Researcher: The target is an I78 family peptidase inhibitor from Kineococcus terrestris, possibly just one domain of it, and the binder is a nanobody.

Target: MSSADDPFDVSWFEAYRDLTRQEAQDRARAEGRVVRVVRPGDVVTMEFSPSRLTVHLDADGTLRSLAPG

Starting nanobody: QVQLVESGGGSVQAGGSLRLSCAASGSTSSILYMGWFRQAPGKEREGVAALDTDSGTTYYANSVKGRFTVSLDNAKNTVYLQMNSLKPEDTALYYCAAKLRSDWWFSPFYGYNYWGQGTQVTVSA

Predicted complex (target, then binder):
């Protein structure tokens, strides 16, 4: 899928590569982005938001993964 | 490589139930998400449900939440979509899809690497 045909512009997320949970959440706040936190076993809506930061945690609250949407 | 084979489609009256199955074979240990998508004639393909195979987190489109349940049987490498309280609007070709682990970010919505051939679900009024 070329960038011209991509229905989603998430290029902003490149700056989040390798950030800690706190750094990512602080940056998202500074950029005016909504943050969604997801934990194991959650039931989550399957609705993508291109400007939202999603923070996936493990059970003890440590960062598992960051994702746009 | 991963191969996906759907089954369980068919015709049912509104209010009925169906269970779709998707058997995965090949290099299945690299799969992060198993998802269900559907496409009705003249419409864009849409995400229905997805399962994060590591965390057990499940995702559902608002139109199916409370009616559909996605689940995984690890022993059989098979993901299921239990569809209850079916409506005519659920009529579509349903696809199973698998998304591999990536280097740095995860999305259940797009970027699926492997797709099944699809199984038809038809719900009559």
């Amino acid at each position: 899928m070329s960038s011209a045909d991509d229905p989603f512009d998430v290029s902003w997320f490149e700056a989040y590569r390798d950030l800690t949970r706190q750094e990512a959440q602080d940056r998202a706040r500074a950029e005016g982005r909504v943050v969604r936190v997801v934990r194991p076993g959650d039931v989550v809506t399957m609705e993508f938001s291109p400007s939202r930061l999603t923070v996936h945690l493990d059970a003890d609250g440590t960062l598992r993964s960051l994702a746009p949407g | 490589q991963v191969q996906l084979v759907e089954s369980g489609g068919g015709s049912v009256q509104a209010g009925g139930s169906l269970r779709l199955s998707c058997a995965a074979s090949g290099s299945t240990s690299s799969i992060l998400y198993m998802g269900w998508f559907r496409q009705a004639p003249g419409k864009e393909r849409e995400g229905v449900a997805a399962l994060d195979t590591d965390s057990g987190t499940t995702y559902y489109a608002n139109s199916v939440k409370g009616r559909f349940t996605v689940s995984l049987d690890n022993a059989k490498n098979t993901v299921y979509l239990q569809m209850n309280s079916l409506k005519p609007e659920d009529t579509a070709l349903y696809y199973c899809a698998a998304k591999l682990r990536s280097d740095w970010w995860f999305s259940p919505f797009y970027g699926y690497n492997y797709w099944g051939q699809g199984t038809q679900v038809t719900v009559s009024a």

Where does it sit?

Modeller: Its CDR2 and adjoining framework run along target residues Arg39 to Glu47, making backbone hydrogen bonds, and also reach the target's Arg64. CDR3 covers a largely hydrophobic surface including the target's Phe8, Phe13, Met46, Phe48 and Pro68. All structures and outcomes here are computed, not measured. Numbering is sequential along each chain, with no antibody scheme.

Researcher: In CDR3, Phe106 rests against the target's Ser65. What does F106Y do?

Modeller: Predicted affinity falls, and the mutant has no reliable placement. The added hydroxyl may be costly to bury there.

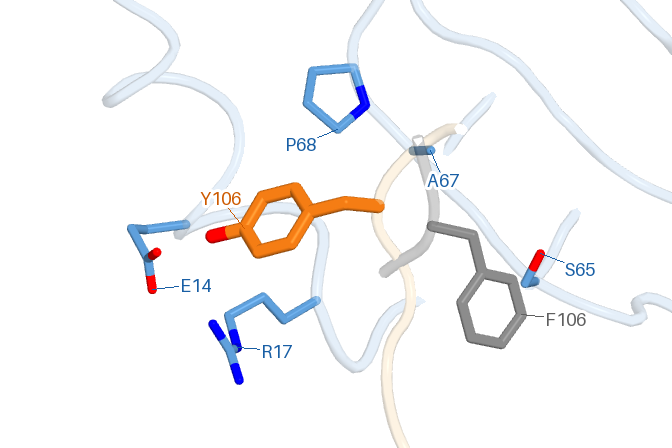
F106Y near the target's Ser65, Ala67 and Pro68, with the old side chain gray, the new one orange and target residues blue. Here and below, any dashes link polar atoms that lie close in one sampled model; the discussion ignores those that don't recur across predictions.

Researcher: What about S55G+G56A+F106G? Ser55 lies against the target's Pro40 and shares a backbone hydrogen bond with its Gly41. Gly56 grazes that same glycine, and Phe106 meets the target's Ser65.

Modeller: The combination is disfavored by the calculation, and its pose is uncertain. The new glycines remove packing and may loosen both loops, but no single edit can be blamed.

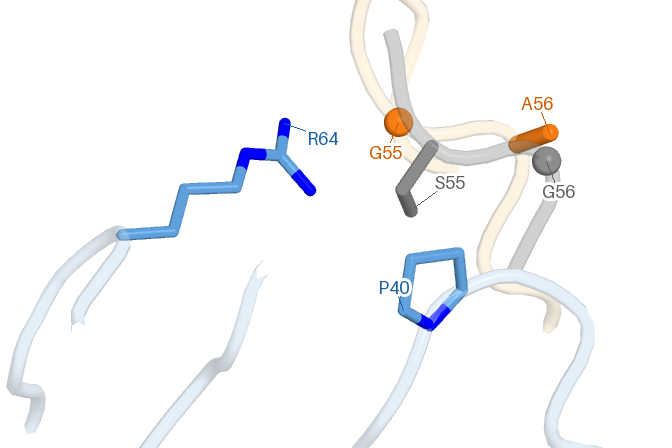
S55G and G56A beside the target's Pro40 and Arg64.

Researcher: Ser107 in CDR3 has no lasting contact with the target. How does S107G fare?

Modeller: Predicted affinity falls sharply, with no dependable pose. Contacts don't explain this; perhaps glycine leaves CDR3 too flexible to hold its aromatic side chains in place.

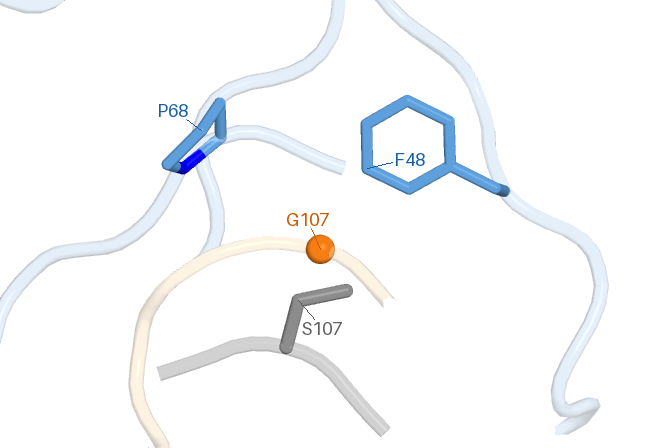
S107G with the target's Phe48 and Pro68.

Researcher: And L32F in CDR1, where the leucine just brushes the target's Arg64?

Modeller: It is predicted to destabilize the complex, and the nanobody's position becomes unclear. A rigid ring may fit poorly there, though so slight a contact says little.

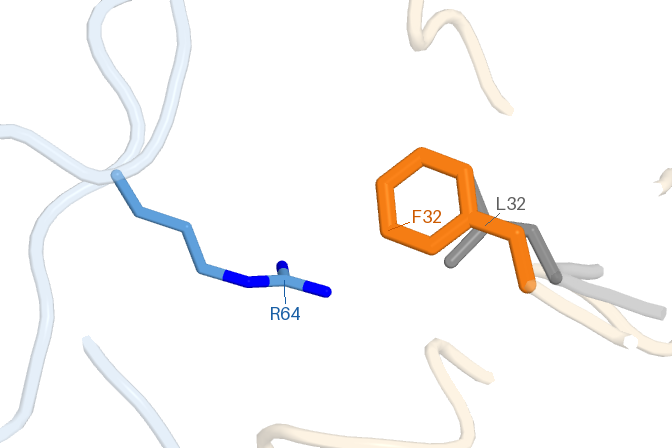
L32F near the target's Arg64.

Researcher: Take D54S+W104R+Y110F. Asp54 forms a salt bridge with the target's Arg64, Trp104 lies on its Phe13, Glu14 and Arg17, and Tyr110 on its Phe8 and Phe48.

Modeller: This mutant is favored by the calculation and becomes the baseline, with all three edits kept. Ser54 hydrogen-bonds to the target's Arg64, which the binder's Phe106 now packs against too. Arg104 makes no persistent contact, while Phe110 keeps both aromatic partners. Losing the hydroxyl may suit that nonpolar patch, but the credit can't be divided among the edits.

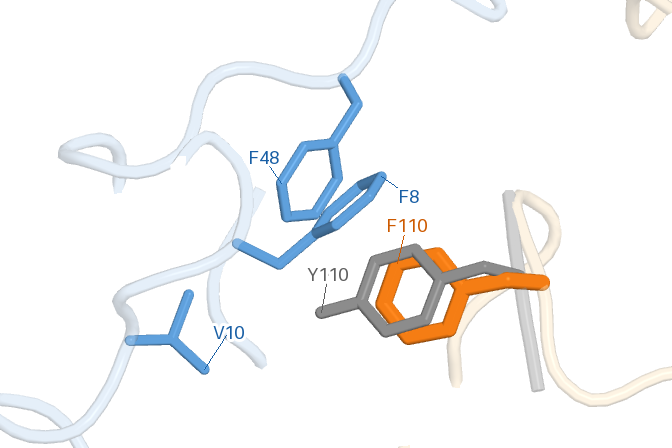
Y110F among the target's Phe8, Val10 and Phe48.

Researcher: Phe109 in CDR3 nestles against the target's Met46, Glu47 and Phe48. What happens with F109W?

Modeller: It is predicted to destabilize the complex severely, leaving no trustworthy pose. The larger indole probably overfills a space that suits a phenyl ring.

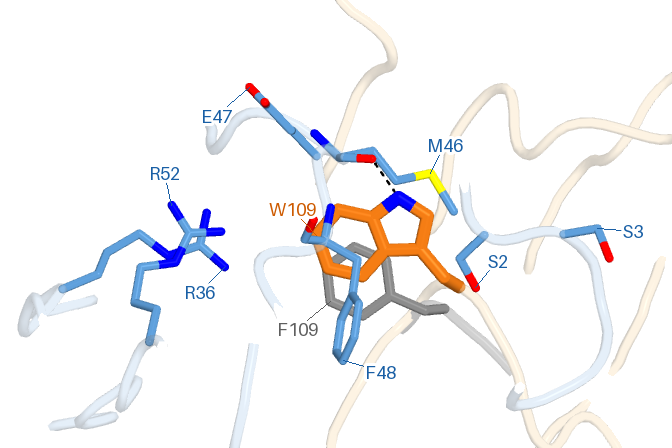
F109W with the target's Arg36, Met46, Glu47 and Phe48.

Researcher: Asp52 in CDR2 forms a salt bridge with the target's Arg64. How about D52Y?

Modeller: Predicted affinity falls steeply, and the mutant cannot be placed with confidence. Tyrosine removes the negative charge and adds bulk, and either could be responsible.

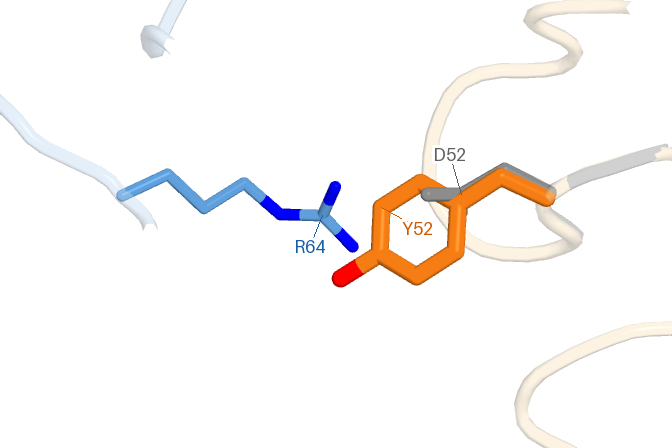
D52Y overlaid on the earlier design's pose, beside the target's Arg64.

Researcher: Trp105 in CDR3 covers the target's Phe13, Ala67 and Pro68. What does the calculation make of W105E?

Modeller: The edit is disfavored. Glu105 finds no steady partner, and the neighboring Phe106 loses its packing on the target's Arg64. A short, charged side chain is probably a poor substitute for a broad ring on this nonpolar surface.

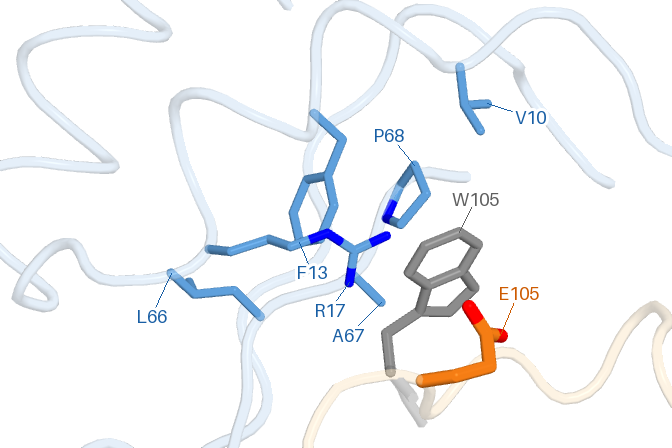
W105E with the target's Val10, Phe13, Arg17, Ala67 and Pro68.

Researcher: Back at Asp52 and its salt bridge to the target's Arg64, what about D52Q?

Modeller: The calculation strongly disfavors it, and no clear pose emerges. Glutamine can hydrogen-bond, but like tyrosine it is neutral and larger than aspartate. Both results suggest a need for a compact acidic side chain.

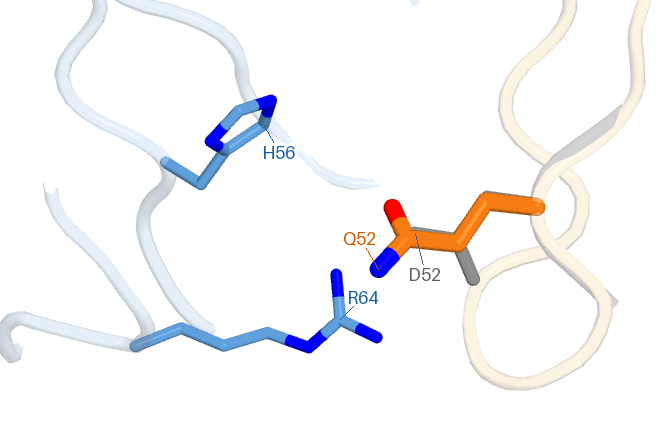
D52Q overlaid on the earlier design's pose, near the target's His56 and Arg64.

Researcher: In the baseline, Tyr59 of CDR2 packs against the target's Val44 and Met46 and hydrogen-bonds to its His56. And Y59H?

Modeller: A large fall in predicted affinity follows, with the binding geometry unresolved. Histidine is smaller and more polar, so it probably covers those hydrophobic side chains less well.

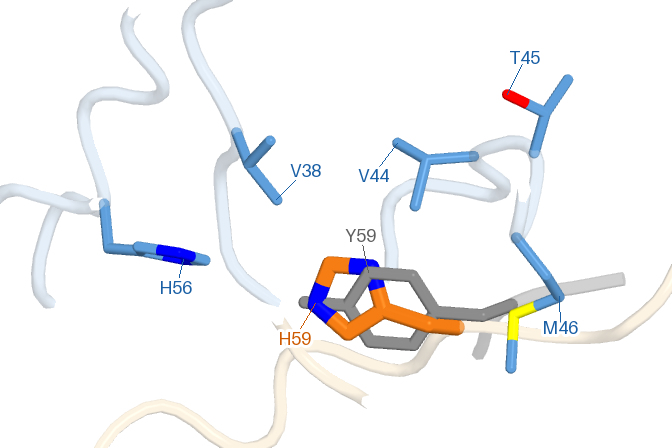
Y59H with the target's Val44, Met46 and His56.

Researcher: Consider T57L+Y59L+F109M. Thr57 touches the target's Val38 and Asp42 and hydrogen-bonds to its Arg39 backbone. Tyr59 meets the target's Val44, Met46 and His56, and Phe109 its Met46, Glu47 and Phe48.

Modeller: Together they are predicted to destabilize the complex greatly, and the pose is unreliable. Hydrophobic character alone may not replace the hydroxyls and flat rings, although the individual effects are unknown.

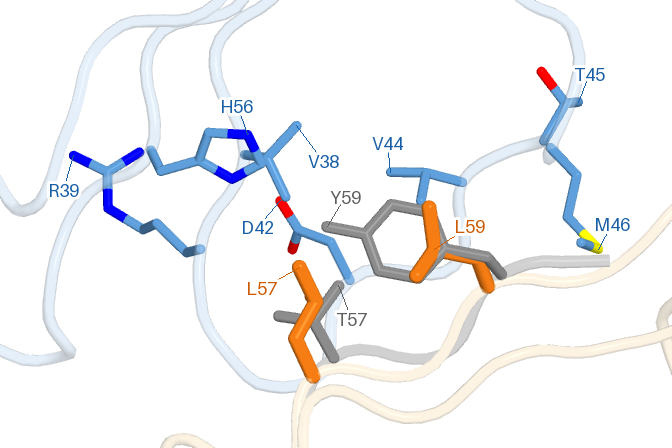
T57L and Y59L with the target's Val38, Arg39, Asp42, Val44, Met46 and His56.

Researcher: Tyr33 in CDR1 only skims the target's His56. What comes of Y33V?

Modeller: Predicted affinity rises, so Val33 joins the baseline. It makes no steady target contact itself, but the binder's Phe106 moves its packing from the target's Arg64 to His56, and the binder's Arg101 no longer sits close to the like-charged Arg64. The binder's Tyr59 loses its hydrogen bond to the target's His56. Removing the bulky ring may let neighbors settle and ease the repulsion.

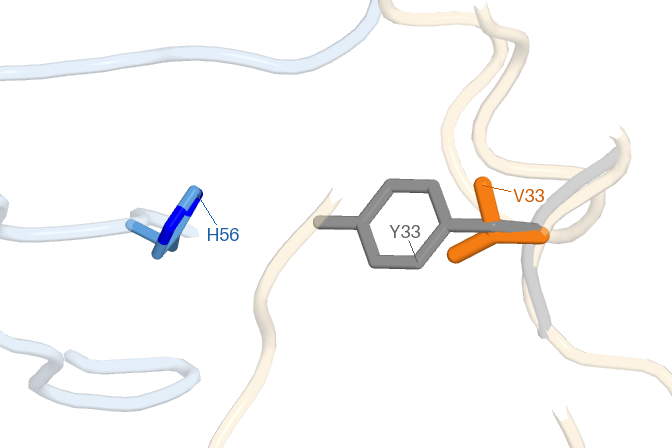
Y33V near the target's His56.

Researcher: How about R104W+W105Y+F110G? Arg104 lightly touches the target's Arg17, Trp105 spreads over its Val10, Phe13, Arg17, Ala67 and Pro68, and Phe110 lies on its Phe48.

Modeller: This set is heavily disfavored by the calculation, with no convincing placement. Shrinking one ring and deleting another probably costs hydrophobic packing, but the result can't be pinned on any one edit.

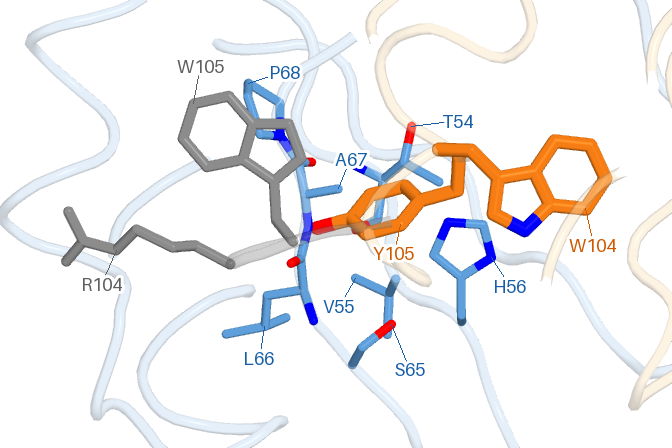
W105Y and R104W overlaid on the earlier design's pose, with the target's His56, Ser65, Leu66, Ala67 and Pro68.

Researcher: Ser55 in CDR2 still lies against the target's Pro40, with a backbone hydrogen bond to its Gly41. What does S55V do?

Modeller: It is predicted to stabilize the complex and is carried into the baseline. Val55 keeps both contacts and also packs on the target's Arg64, while the binder's Thr57 gains a hydrogen bond to the target's Gly41 backbone. Valine's branched, nonpolar side chain plausibly fills the space between the proline ring and the arginine's aliphatic stem.

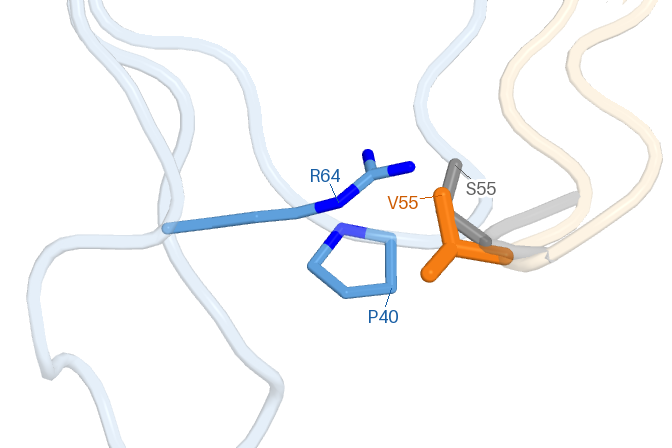
S55V with the target's Pro40 and Arg64.

Researcher: And S54N+Y59G+F106L? Ser54 hydrogen-bonds to the target's Arg64, Tyr59 rests on its Val44 and Met46, and Phe106 on its His56.

Modeller: Predicted affinity falls a long way, and the pose is in doubt. Stripping away the Tyr59 ring is a plausible cause, given the histidine result, but the other edits may contribute.

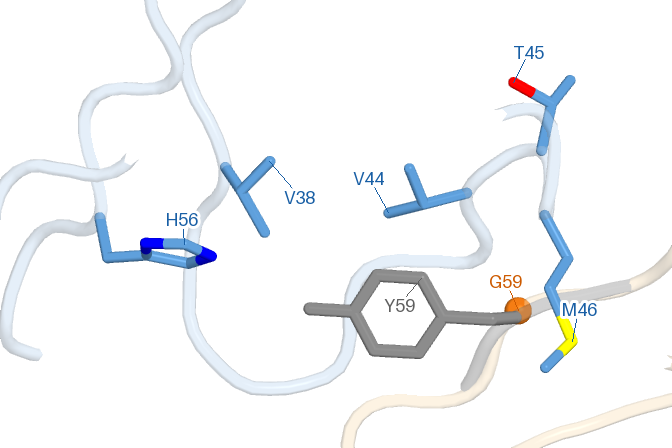
Y59G overlaid on the earlier design's pose, with the target's Val44, Met46 and His56.

Researcher: Phe109 remains against the target's Met46, Glu47 and Phe48. What about F109Y?

Modeller: The edit is strongly disfavored by the calculation and yields no credible pose. Even an added hydroxyl appears unwelcome. Taken with the tryptophan result, this suggests a snug site with little tolerance for extra bulk or polarity.

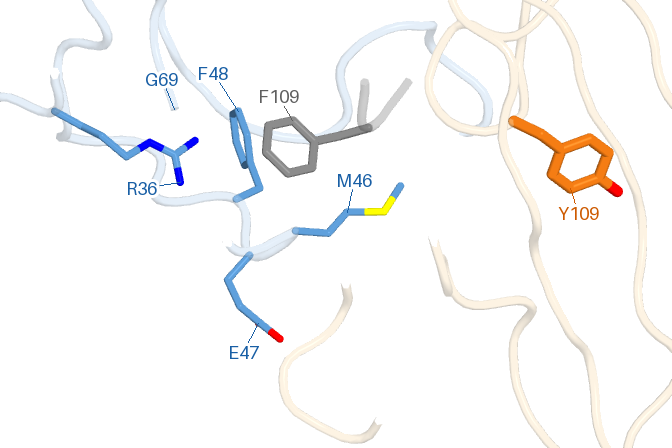
F109Y overlaid on the earlier design's pose, with the target's Arg36, Met46, Glu47 and Phe48.

Researcher: Which design comes out best overall?

Modeller: The one carrying Y33V+D54S+S55V+W104R+Y110F. Its predicted affinity is far higher than the starting nanobody's, and confidence in its modelled interface is moderate.

Final nanobody: QVQLVESGGGSVQAGGSLRLSCAASGSTSSILVMGWFRQAPGKEREGVAALDTSVGTTYYANSVKGRFTVSLDNAKNTVYLQMNSLKPEDTALYYCAAKLRSDRWFSPFFGYNYWGQGTQVTVSA

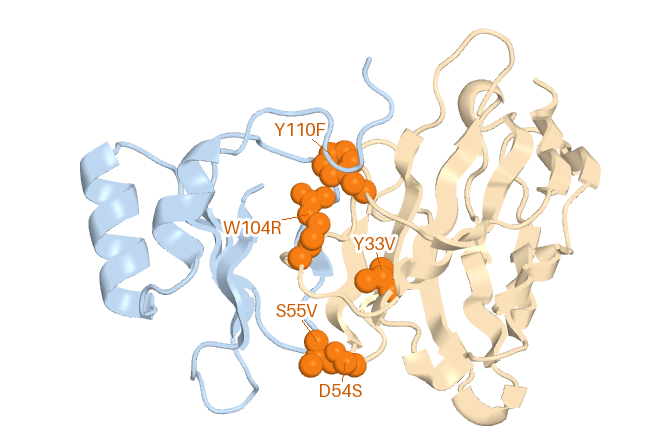
The whole final complex, with the target pale blue, the binder pale orange and side chains that differ from the start as orange spheres.

Researcher: So what does this target want from a binder?

Modeller: The predictions favor a backbone that pairs with target residues Gly41 to Met46, here through the binder's Val55, Thr58 and Tyr60, with Thr57 adding hydrogen bonds. Around the target's Arg64, they favor a compact acid at binder position 52 and a small branched hydrophobe at 55. Serine serves at 54, though it appears only alongside other edits.

Aromatic rings carry much of the rest. The binder's Tyr59 and Phe109 both cover the target's Met46, Trp105 covers its Phe13 and Pro68, Phe106 meets its His56, and Phe110 lies on its Phe8 and Phe48. At binder position 33, valine is favored over tyrosine, apparently through its neighbors.

The predictions argue against larger neutral residues at binder position 52, histidine at 59, an acid at 105, an added hydroxyl at 106 or 109, and a bigger ring at 109. They also disfavor phenylalanine at 32 and glycine at 107, even though the original residues there have little or no contact with the target.